The target is a GAT domain-containing protein from Peronosporaceae.

Target sequence: MEGDQSRLREYVTASRTLLNAAQDKGEVPDEIQRVQELVECLDNNALKIATALAANRRRGADTGADTTAQLLMEQKQYITKIMKLFEQLSNKPSVASQVAQS

Starting binder: MNKILDKVIKKAEKKFGISKKEIKKLLKKAKKLKKKFGSISVIIIPIIIFRILAALGIDIDEDLQETLFEQLGYSKEDFKEFKKKIKKAK

Computed backbone of the complex, before any changes:
């Protein structure tokens, strides 16, 4: 779990770096930026959940159960927002399509 | 659909309540977006999918990553380029 979370965080950070570089070339729609922001929120939320679970193991489950449940609800909200935005992007014409090359 | 992906989708359905149909739709739309965004799609589209599936409790090991690349229509060369770009961006 911890190793997987660290690797995924590395991926999300690299994605931000490469996305910023691509923005200077004008090839990044605003919606992709919004998806990246939500993915970063999901990544930070995952860290909070892991931290809360580790703390609960040390203190016992009954002390932090409400906090973990709240973070899991936020996780579901982020996933839902990402999936909706991803669907909107797939239905919109791309920049290449809008140039009407065909 | 890949048998490994079918097990992963079933697990996600049980844990998160997202239907199998919704996950398959997500992967189909990711494939469509790959065509729209050129070189940036090599990095960001797979990472979005990995992050979502990981949040659904799925272990994203390297074998699954390669399988997901294949399912999204990427080549083996695309997966190698992905890993190279991640390493370089560190």
């Amino acid at each position: 779990m911890e190793g997987d979370q660290s690797r995924l965080r590395e991926y999300v950070t690299a994605s931000r770096t490469l996305l910023n570089a691509a923005q200077d070339k004008g090839e990044v729609p605003d919606e992709i930026q919004r998806v990246q922001e939500l993915v970063e929120c999901l990544d930070n939320n995952a860290l909070k959940i892991a931290t809360a679970l580790a703390a609960n193991r040390r203190r016992g489950a009954d002390t932090g159960a409400d906090t973990t449940a709240q973070l899991l609800m936020e996780q579901k909200q982020y996933i839902t927002k990402i999936m909706k935005l991803f669907e909107q992007l797939s239905n919109k014409p791309s920049v290449a399509s809008q140039v009407a090359q065909s | 659909m890949n048998k490994i992906l079918d097990k992963v989708i079933k697990k996600a359905e049980k844990k998160f309540g997202i239907s199998k149909k919704e996950i398959k739709k997500l992967l189909k739309k990711a494939k469509k977006l790959k065509k729209k965004f050129g070189s940036i799609s090599v990095i960001i589209i797979p990472i979005i999918i990995f992050r979502i599936l990981a949040a659904l409790g799925i272990d994203i090991d390297e074998d699954l990553q390669e399988t997901l690349f294949e399912q999204l229509g990427y080549s083996k060369e695309d997966f190698k380029e992905f890993k190279k770009k991640i390493k370089k961006a560190k």

All structures and effects on binding described here are computed predictions, plausible but not measured.

## Design 1: G38S, I60V

The loop substitutions G38S and I60V were predicted to be tolerated, with no real change, so the starting binder remained the reference, the best design so far. Binder position 38 made no consistent target contact as glycine or serine, and Val60 only grazed target Asp4 and Arg7, as Ile60 had.

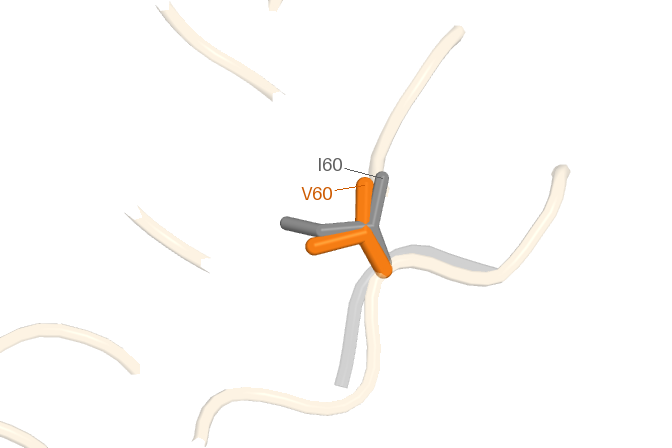
I60V, with the old side chain gray and the new one orange; target residues, blue in close-ups, are too distant to appear here. These views use one predicted model apiece and draw its polar contacts as dashes; the text follows the consensus of the predictions, so the two can differ.

## Design 2: I40Y, I60K

Combining I40Y with I60K gave a large predicted loss, and both were dropped. Binder Ile40 had rested against target Leu19, while Ile60 lay at the fringe of the interface. The variant could not be placed reliably on the target, leaving no new contacts to show which substitution was responsible.

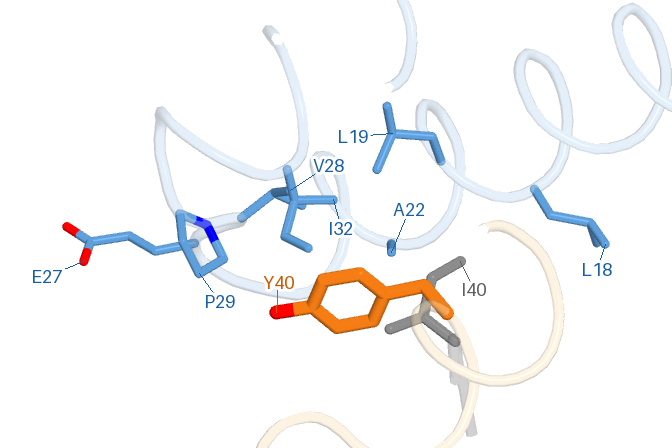
I40Y among target residues including Leu18, Leu19, Ala22, Pro29 and Ile32.

## Design 3: E22R, L26A, F50W, A55D

With E22R, L26A, F50W and A55D, predicted affinity was far lower, and the reference stood. No dependable binding mode emerged. Previously, binder Leu26 had touched target Phe86, binder Phe50 had met target Tyr11, and binder Ala55 had nestled against target Leu42, Gln75 and Ile79. Burying a carboxylate in that last, partly hydrophobic site could be costly, though shortening Leu26 or enlarging Phe50 may also have mattered.

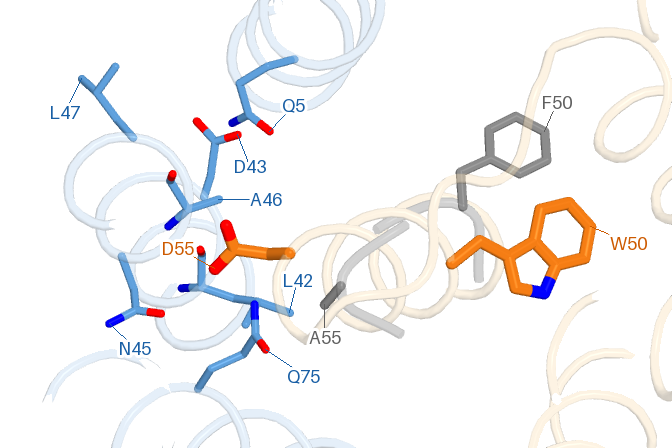
A55D and F50W, with the variant laid onto the earlier pose, and target residues including Leu42, Asp43 and Gln75.

## Design 4: K15R, F37M, A55S, K90N

The set K15R, F37M, A55S and K90N was predicted to be advantageous and became the reference. Ser55, in binder helix 3, stayed against target Leu42 and hydrogen-bonded to target Gln75 through both side chain and backbone. A hydroxyl offers such a bond with little bulk and no charge, which may have helped.

At the binder's C terminus, Asn90 replaced a salt bridge to target Glu10 with a hydrogen bond to its backbone. Binder Met37 gave up the phenylalanine's contacts with target Pro29 and Ile32, and binder Arg15 just reached target Leu72. The individual contributions could not be separated.

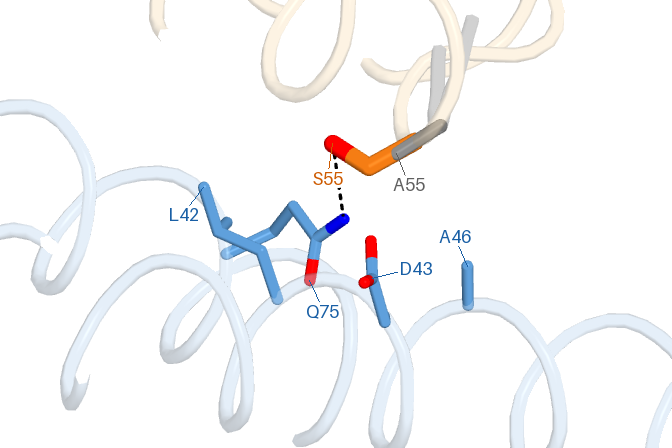
A55S, with the old binder laid onto the new pose, near target Leu42, Asp43, Ala46 and Gln75.

## Design 5: R15F, K25Y, A30R, K32R

Together, R15F, K25Y, A30R and K32R were predicted to be severely damaging and were discarded. In binder helix 2, Ala30 had lain against target Phe86, whereas Arg30 found no lasting partner, and binder residue 25 moved from target Met83 to Glu87. Binder positions 15 and 32 remained marginal. The whole binder shifted, perhaps because a long, charged arginine could not fit where a methyl group had met the aromatic ring.

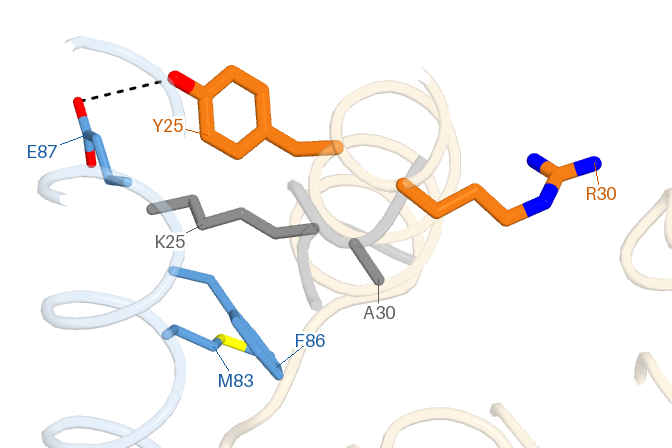
K25Y and A30R beside target Met83, Phe86 and Glu87.

## Design 6: F50L, R51A

F50L and R51A, neighbours in helix 3, brought a predicted gain and were carried forward. Binder Leu50 settled against target Tyr11, which Phe50 had not steadily engaged in the reference. Binder Arg51 had contacted target Val12 and Val39 and formed salt bridges with Glu40 and Asp43, while Ala51 only brushed target Leu8, Tyr11 and Val39.

Those salt bridges were evidently dispensable. Removing a bulky, charged group from hydrophobic surroundings may have let the helix seat better, consistent with a new contact between binder Ile44 and target Ser15, although neither substitution was tested alone.

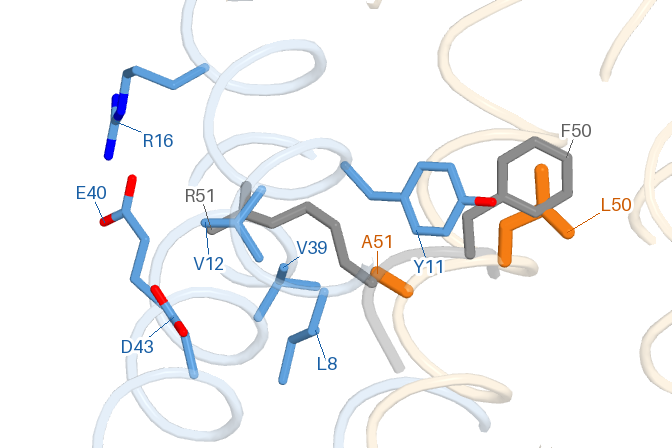
R51A and F50L with target residues including Tyr11, Val12, Val39, Glu40 and Asp43.

## Design 7: D59E, I60V

Predicted affinity was essentially unchanged by D59E and I60V, and neither was adopted. Binder Val60 kept the backbone hydrogen bond to target Arg7 and the contact with target Tyr11, so a smaller branched side chain seemed sufficient. Binder Glu59 lost both a backbone hydrogen bond and a close like-charge approach to target Asp4, effects that may have cancelled.

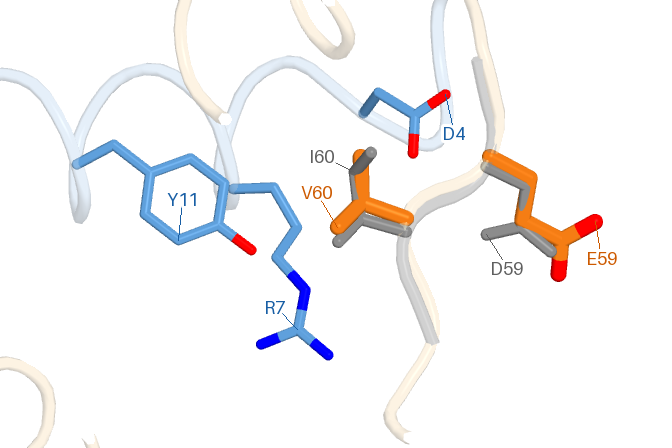
I60V and D59E near target Asp4, Arg7 and Tyr11.

## Design 8: I23M, A51L

Pairing I23M with A51L produced a large predicted loss, leaving design 6 as the reference. Binder Leu51 pressed against target Leu8, Val12 and Val39, but binder Ile40, Ile44 and Ile47 lost contact with target Pro29, Ser15 and Ala14, respectively. The leucine probably acted as a wedge, gaining local contacts at its neighbours' expense. Binder residue 23 had no steady target contact either way, though an effect on the fold remained possible.

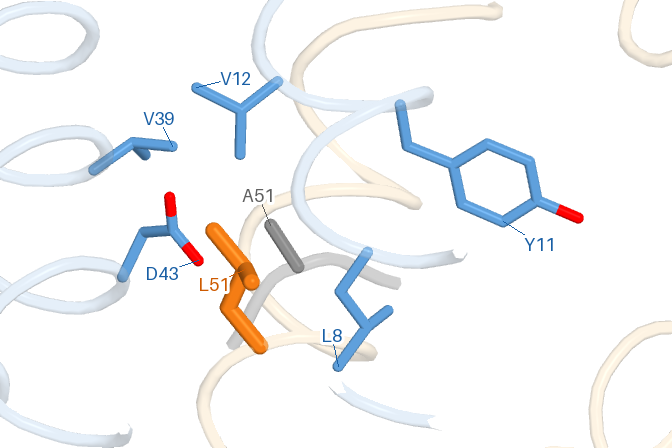
A51L with target Leu8, Tyr11, Val12, Val39 and Asp43.

## Design 9: F16V, K29S, G38S

After F16V, K29S and G38S, predicted affinity was higher, and this design became the reference. In binder helix 1, Val16 largely withdrew from target Leu72 and Gln75, where the phenylalanine had rested. Binder Ser29 sat against target Phe86, whereas the lysine had lain along target Glu87 and Ser90. Nearby, binder Lys25 gained contact with target Glu87, and binder Lys32 hydrogen-bonded to target Asn91.

The smaller side chains may have allowed a closer fit. Binder Ser38 also bonded to the backbone of target Ser97, but G38S had made no such bond in design 1, so any benefit presumably depended on context.

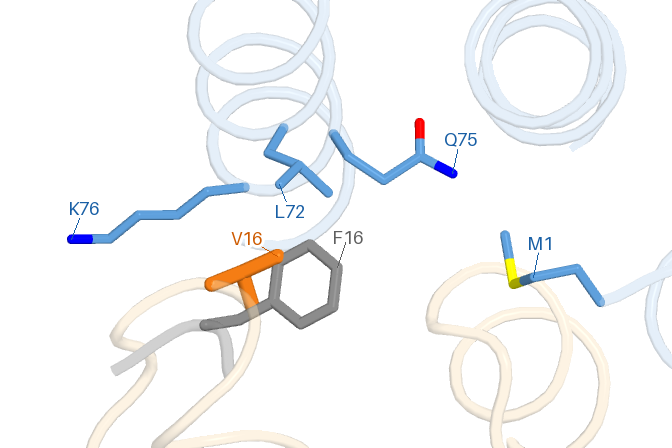
F16V near target Met1, Leu72, Gln75 and Lys76.

## Design 10: A30V, L33Y, A54E, E81D

A30V, L33Y, A54E and E81D were predicted to be damaging as a group and were not kept. Binder Glu54 retained the alanine's contacts with target Leu8 and Tyr11 and added a salt bridge to target Arg7, but also approached the like-charged target Asp4. Binder Val30 and Tyr33 both met target Phe86, while binder Ile49 lost it. Repulsion or crowding may have outweighed the new contacts. Binder residue 81 stayed outside the interface.

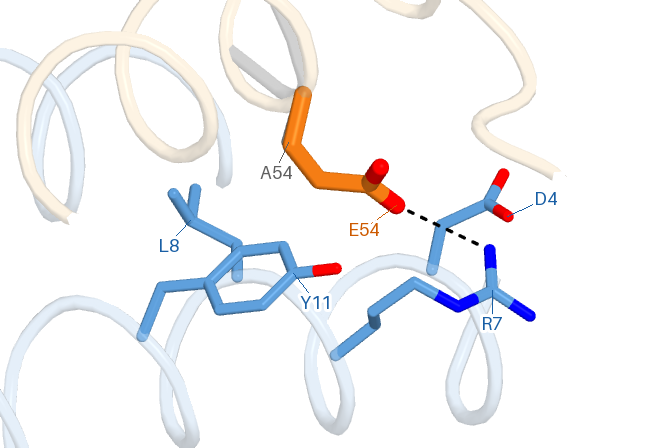
A54E with target Asp4, Arg7, Leu8 and Tyr11.

## Design 11: S29L, I58Y, D59N

Introducing S29L, I58Y and D59N lowered predicted affinity, so the reference was retained. Binder Leu29 reached target Glu87 as well as Phe86, yet binder Ala30 lost target Phe86 and binder Lys25 no longer lay against target Glu87. The larger residue may have displaced its helix neighbours. In the binder loop, Tyr58 and Asn59 only skimmed target Asp4, and removing the like charge there did not rescue the combination.

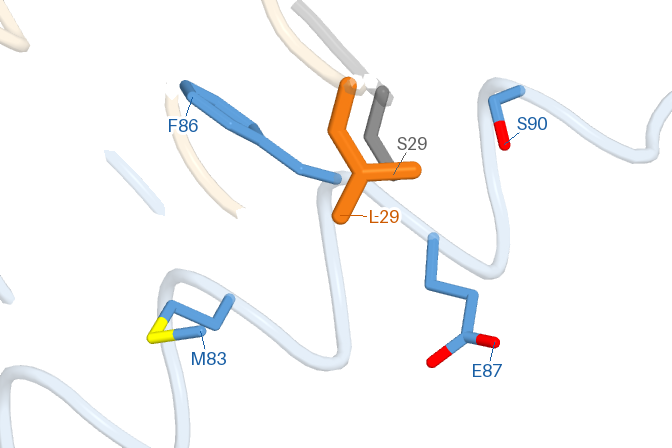
S29L beside target Met83, Phe86, Glu87 and Ser90.

## Design 12: S38G, L50K, A51G, Q65V

S38G, L50K, A51G and Q65V led to a large predicted loss and were set aside. Binder Gly38 lost the hydrogen bond to target Ser97, and binder Val65 lost the one to target Tyr11. Binder Lys50 still lay against that tyrosine but brought a charge beside it. Gly51 made only faint contact, like the alanine, and may have destabilized helix 3 through its flexibility.

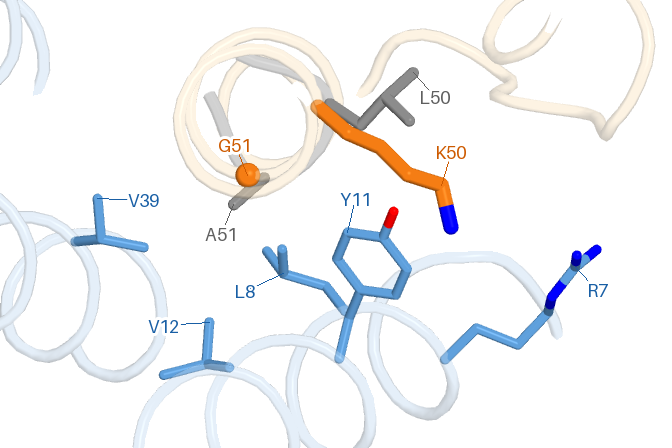
A51G and L50K with target Arg7, Leu8, Tyr11, Val12 and Val39.

## Design 13: I47A, L50F, E81Q

The variant carrying I47A, L50F and E81Q had lower predicted affinity and did not replace the reference. Binder Ile47 had spanned target Tyr11, Ala14 and Ser15, but alanine reached only Ser15. Binder Phe50 still met target Tyr11, while binder Ala54 and Ile86 lost it, and Gln81 remained uninvolved. Poorer hydrophobic coverage of the tyrosine was a likely cause.

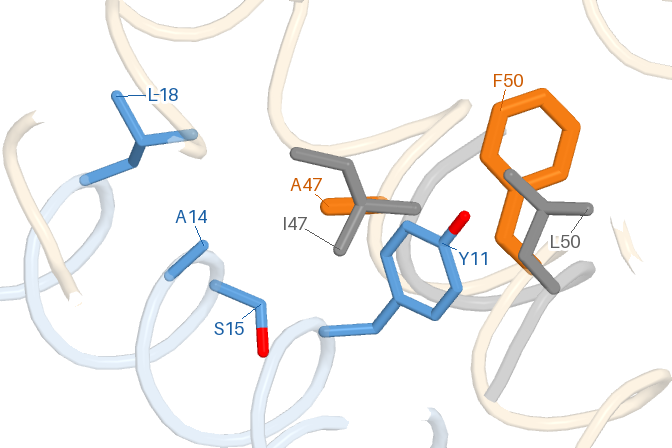
I47A and L50F near target Tyr11, Ala14, Ser15 and Leu18.

## Design 14: K32A, L56K

K32A with L56K was predicted to be highly damaging, and neither was retained. Binder Ala32 could not make the lysine's hydrogen bond to target Asn91. Binder Lys56 touched target Ile79 as the leucine had, but binder Ile18 came away from target Lys76, Ile79 and Met83. A charge introduced into this hydrophobic cluster plausibly disrupted it.

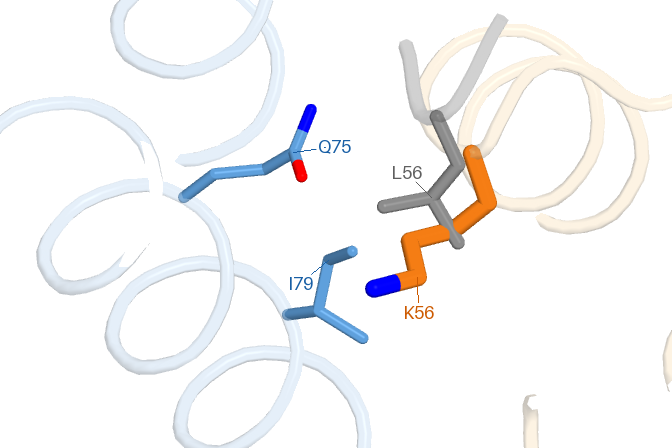
L56K beside target Gln75 and Ile79.

## Design 15: S29I, K36R, I48E, A89R

S29I, K36R, I48E and A89R amounted to a predicted loss, and the reference held. Binder Glu48 lost the isoleucine's contact with target Phe86 and left an acidic side chain against target Val35 and Val39, probably an unfavourable setting. Binder Ile29 behaved much like Leu29, with Ala30 again parting from target Phe86. Binder Arg36 kept the hydrogen bonds to the target backbone at Ser90 and Lys92 but lost contact with Val95, and binder Arg89 left target Thr13 and Ala14.

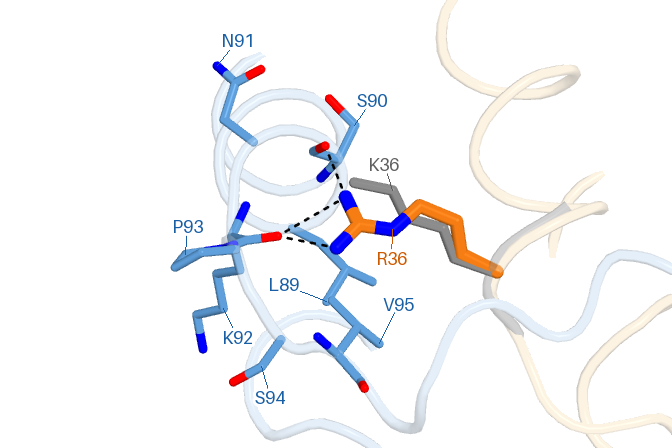
K36R alongside the target stretch from Leu89 to Val95.

## Design 16: M1S, I40D

M1S and I40D were predicted to be tolerated, with no clear gain, and the reference was unchanged. Binder Asp40 traded hydrophobic contacts with target Ala22 and Ile32 for a salt bridge to target Lys25, close to the like-charged target Glu27. The exchange appeared roughly even. Binder residue 1 had no steady target contact in either form.

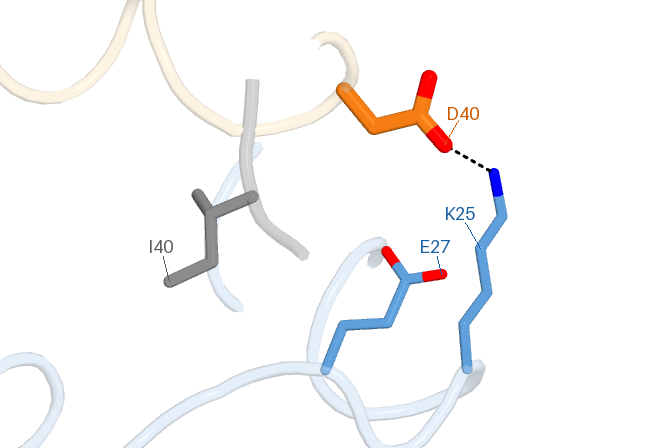
I40D, with the old binder laid onto the new pose, near target Lys25 and Glu27.

## The resulting binder

Design 9 was the best overall, with a confidently modelled interface and far higher predicted affinity than the start. It carried K15R, F16V, K29S, F37M, G38S, F50L, R51A, A55S and K90N.

Final binder: MNKILDKVIKKAEKRVGISKKEIKKLLKSAKKLKKKMSSISVIIIPIIILAILASLGIDIDEDLQETLFEQLGYSKEDFKEFKKKIKKAN

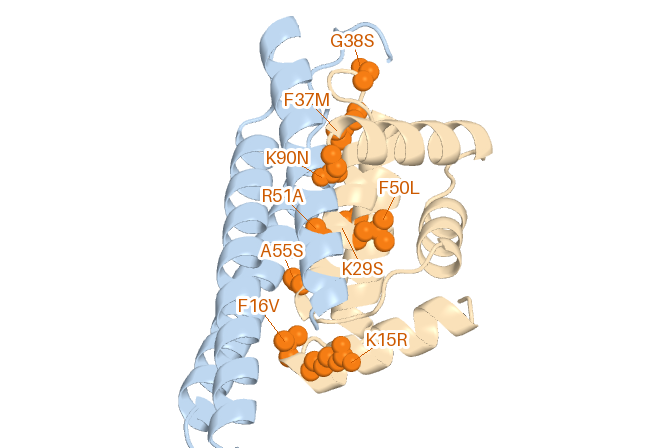
The final complex, with the target pale blue, the binder pale orange and side chains that differ from the start as orange spheres.

## What this target wants from a binder

The predictions favored a largely hydrophobic helix 3, with binder Ile48 against target Val35, Val39 and Phe86, and binder Ile52 and Leu56 joining Ile18 around target Ile79. Target Tyr11 was best surrounded by nonpolar side chains, including binder Ile47, Leu50 and Ile60, with a hydrogen bond from Gln65.

They also favored small residues where the helices met: binder Ala51, Ala54 and Ser55, and Ser29 and Ala30 opposite target Phe86. Polar groups suited the rim, where binder Lys32, Lys36, Ser38 and Asn90 made hydrogen bonds and position 40 accepted aspartate.

Because substitutions came in groups, the cautions for single positions are inferences. The predictions argued against bulk at binder positions 29, 30 and 51, trimming Ile47 or Ala51, and charge at 48, 50, 54, 55 or 56. An extra contact or salt bridge appeared to matter less than side chains that let the whole hydrophobic face fit.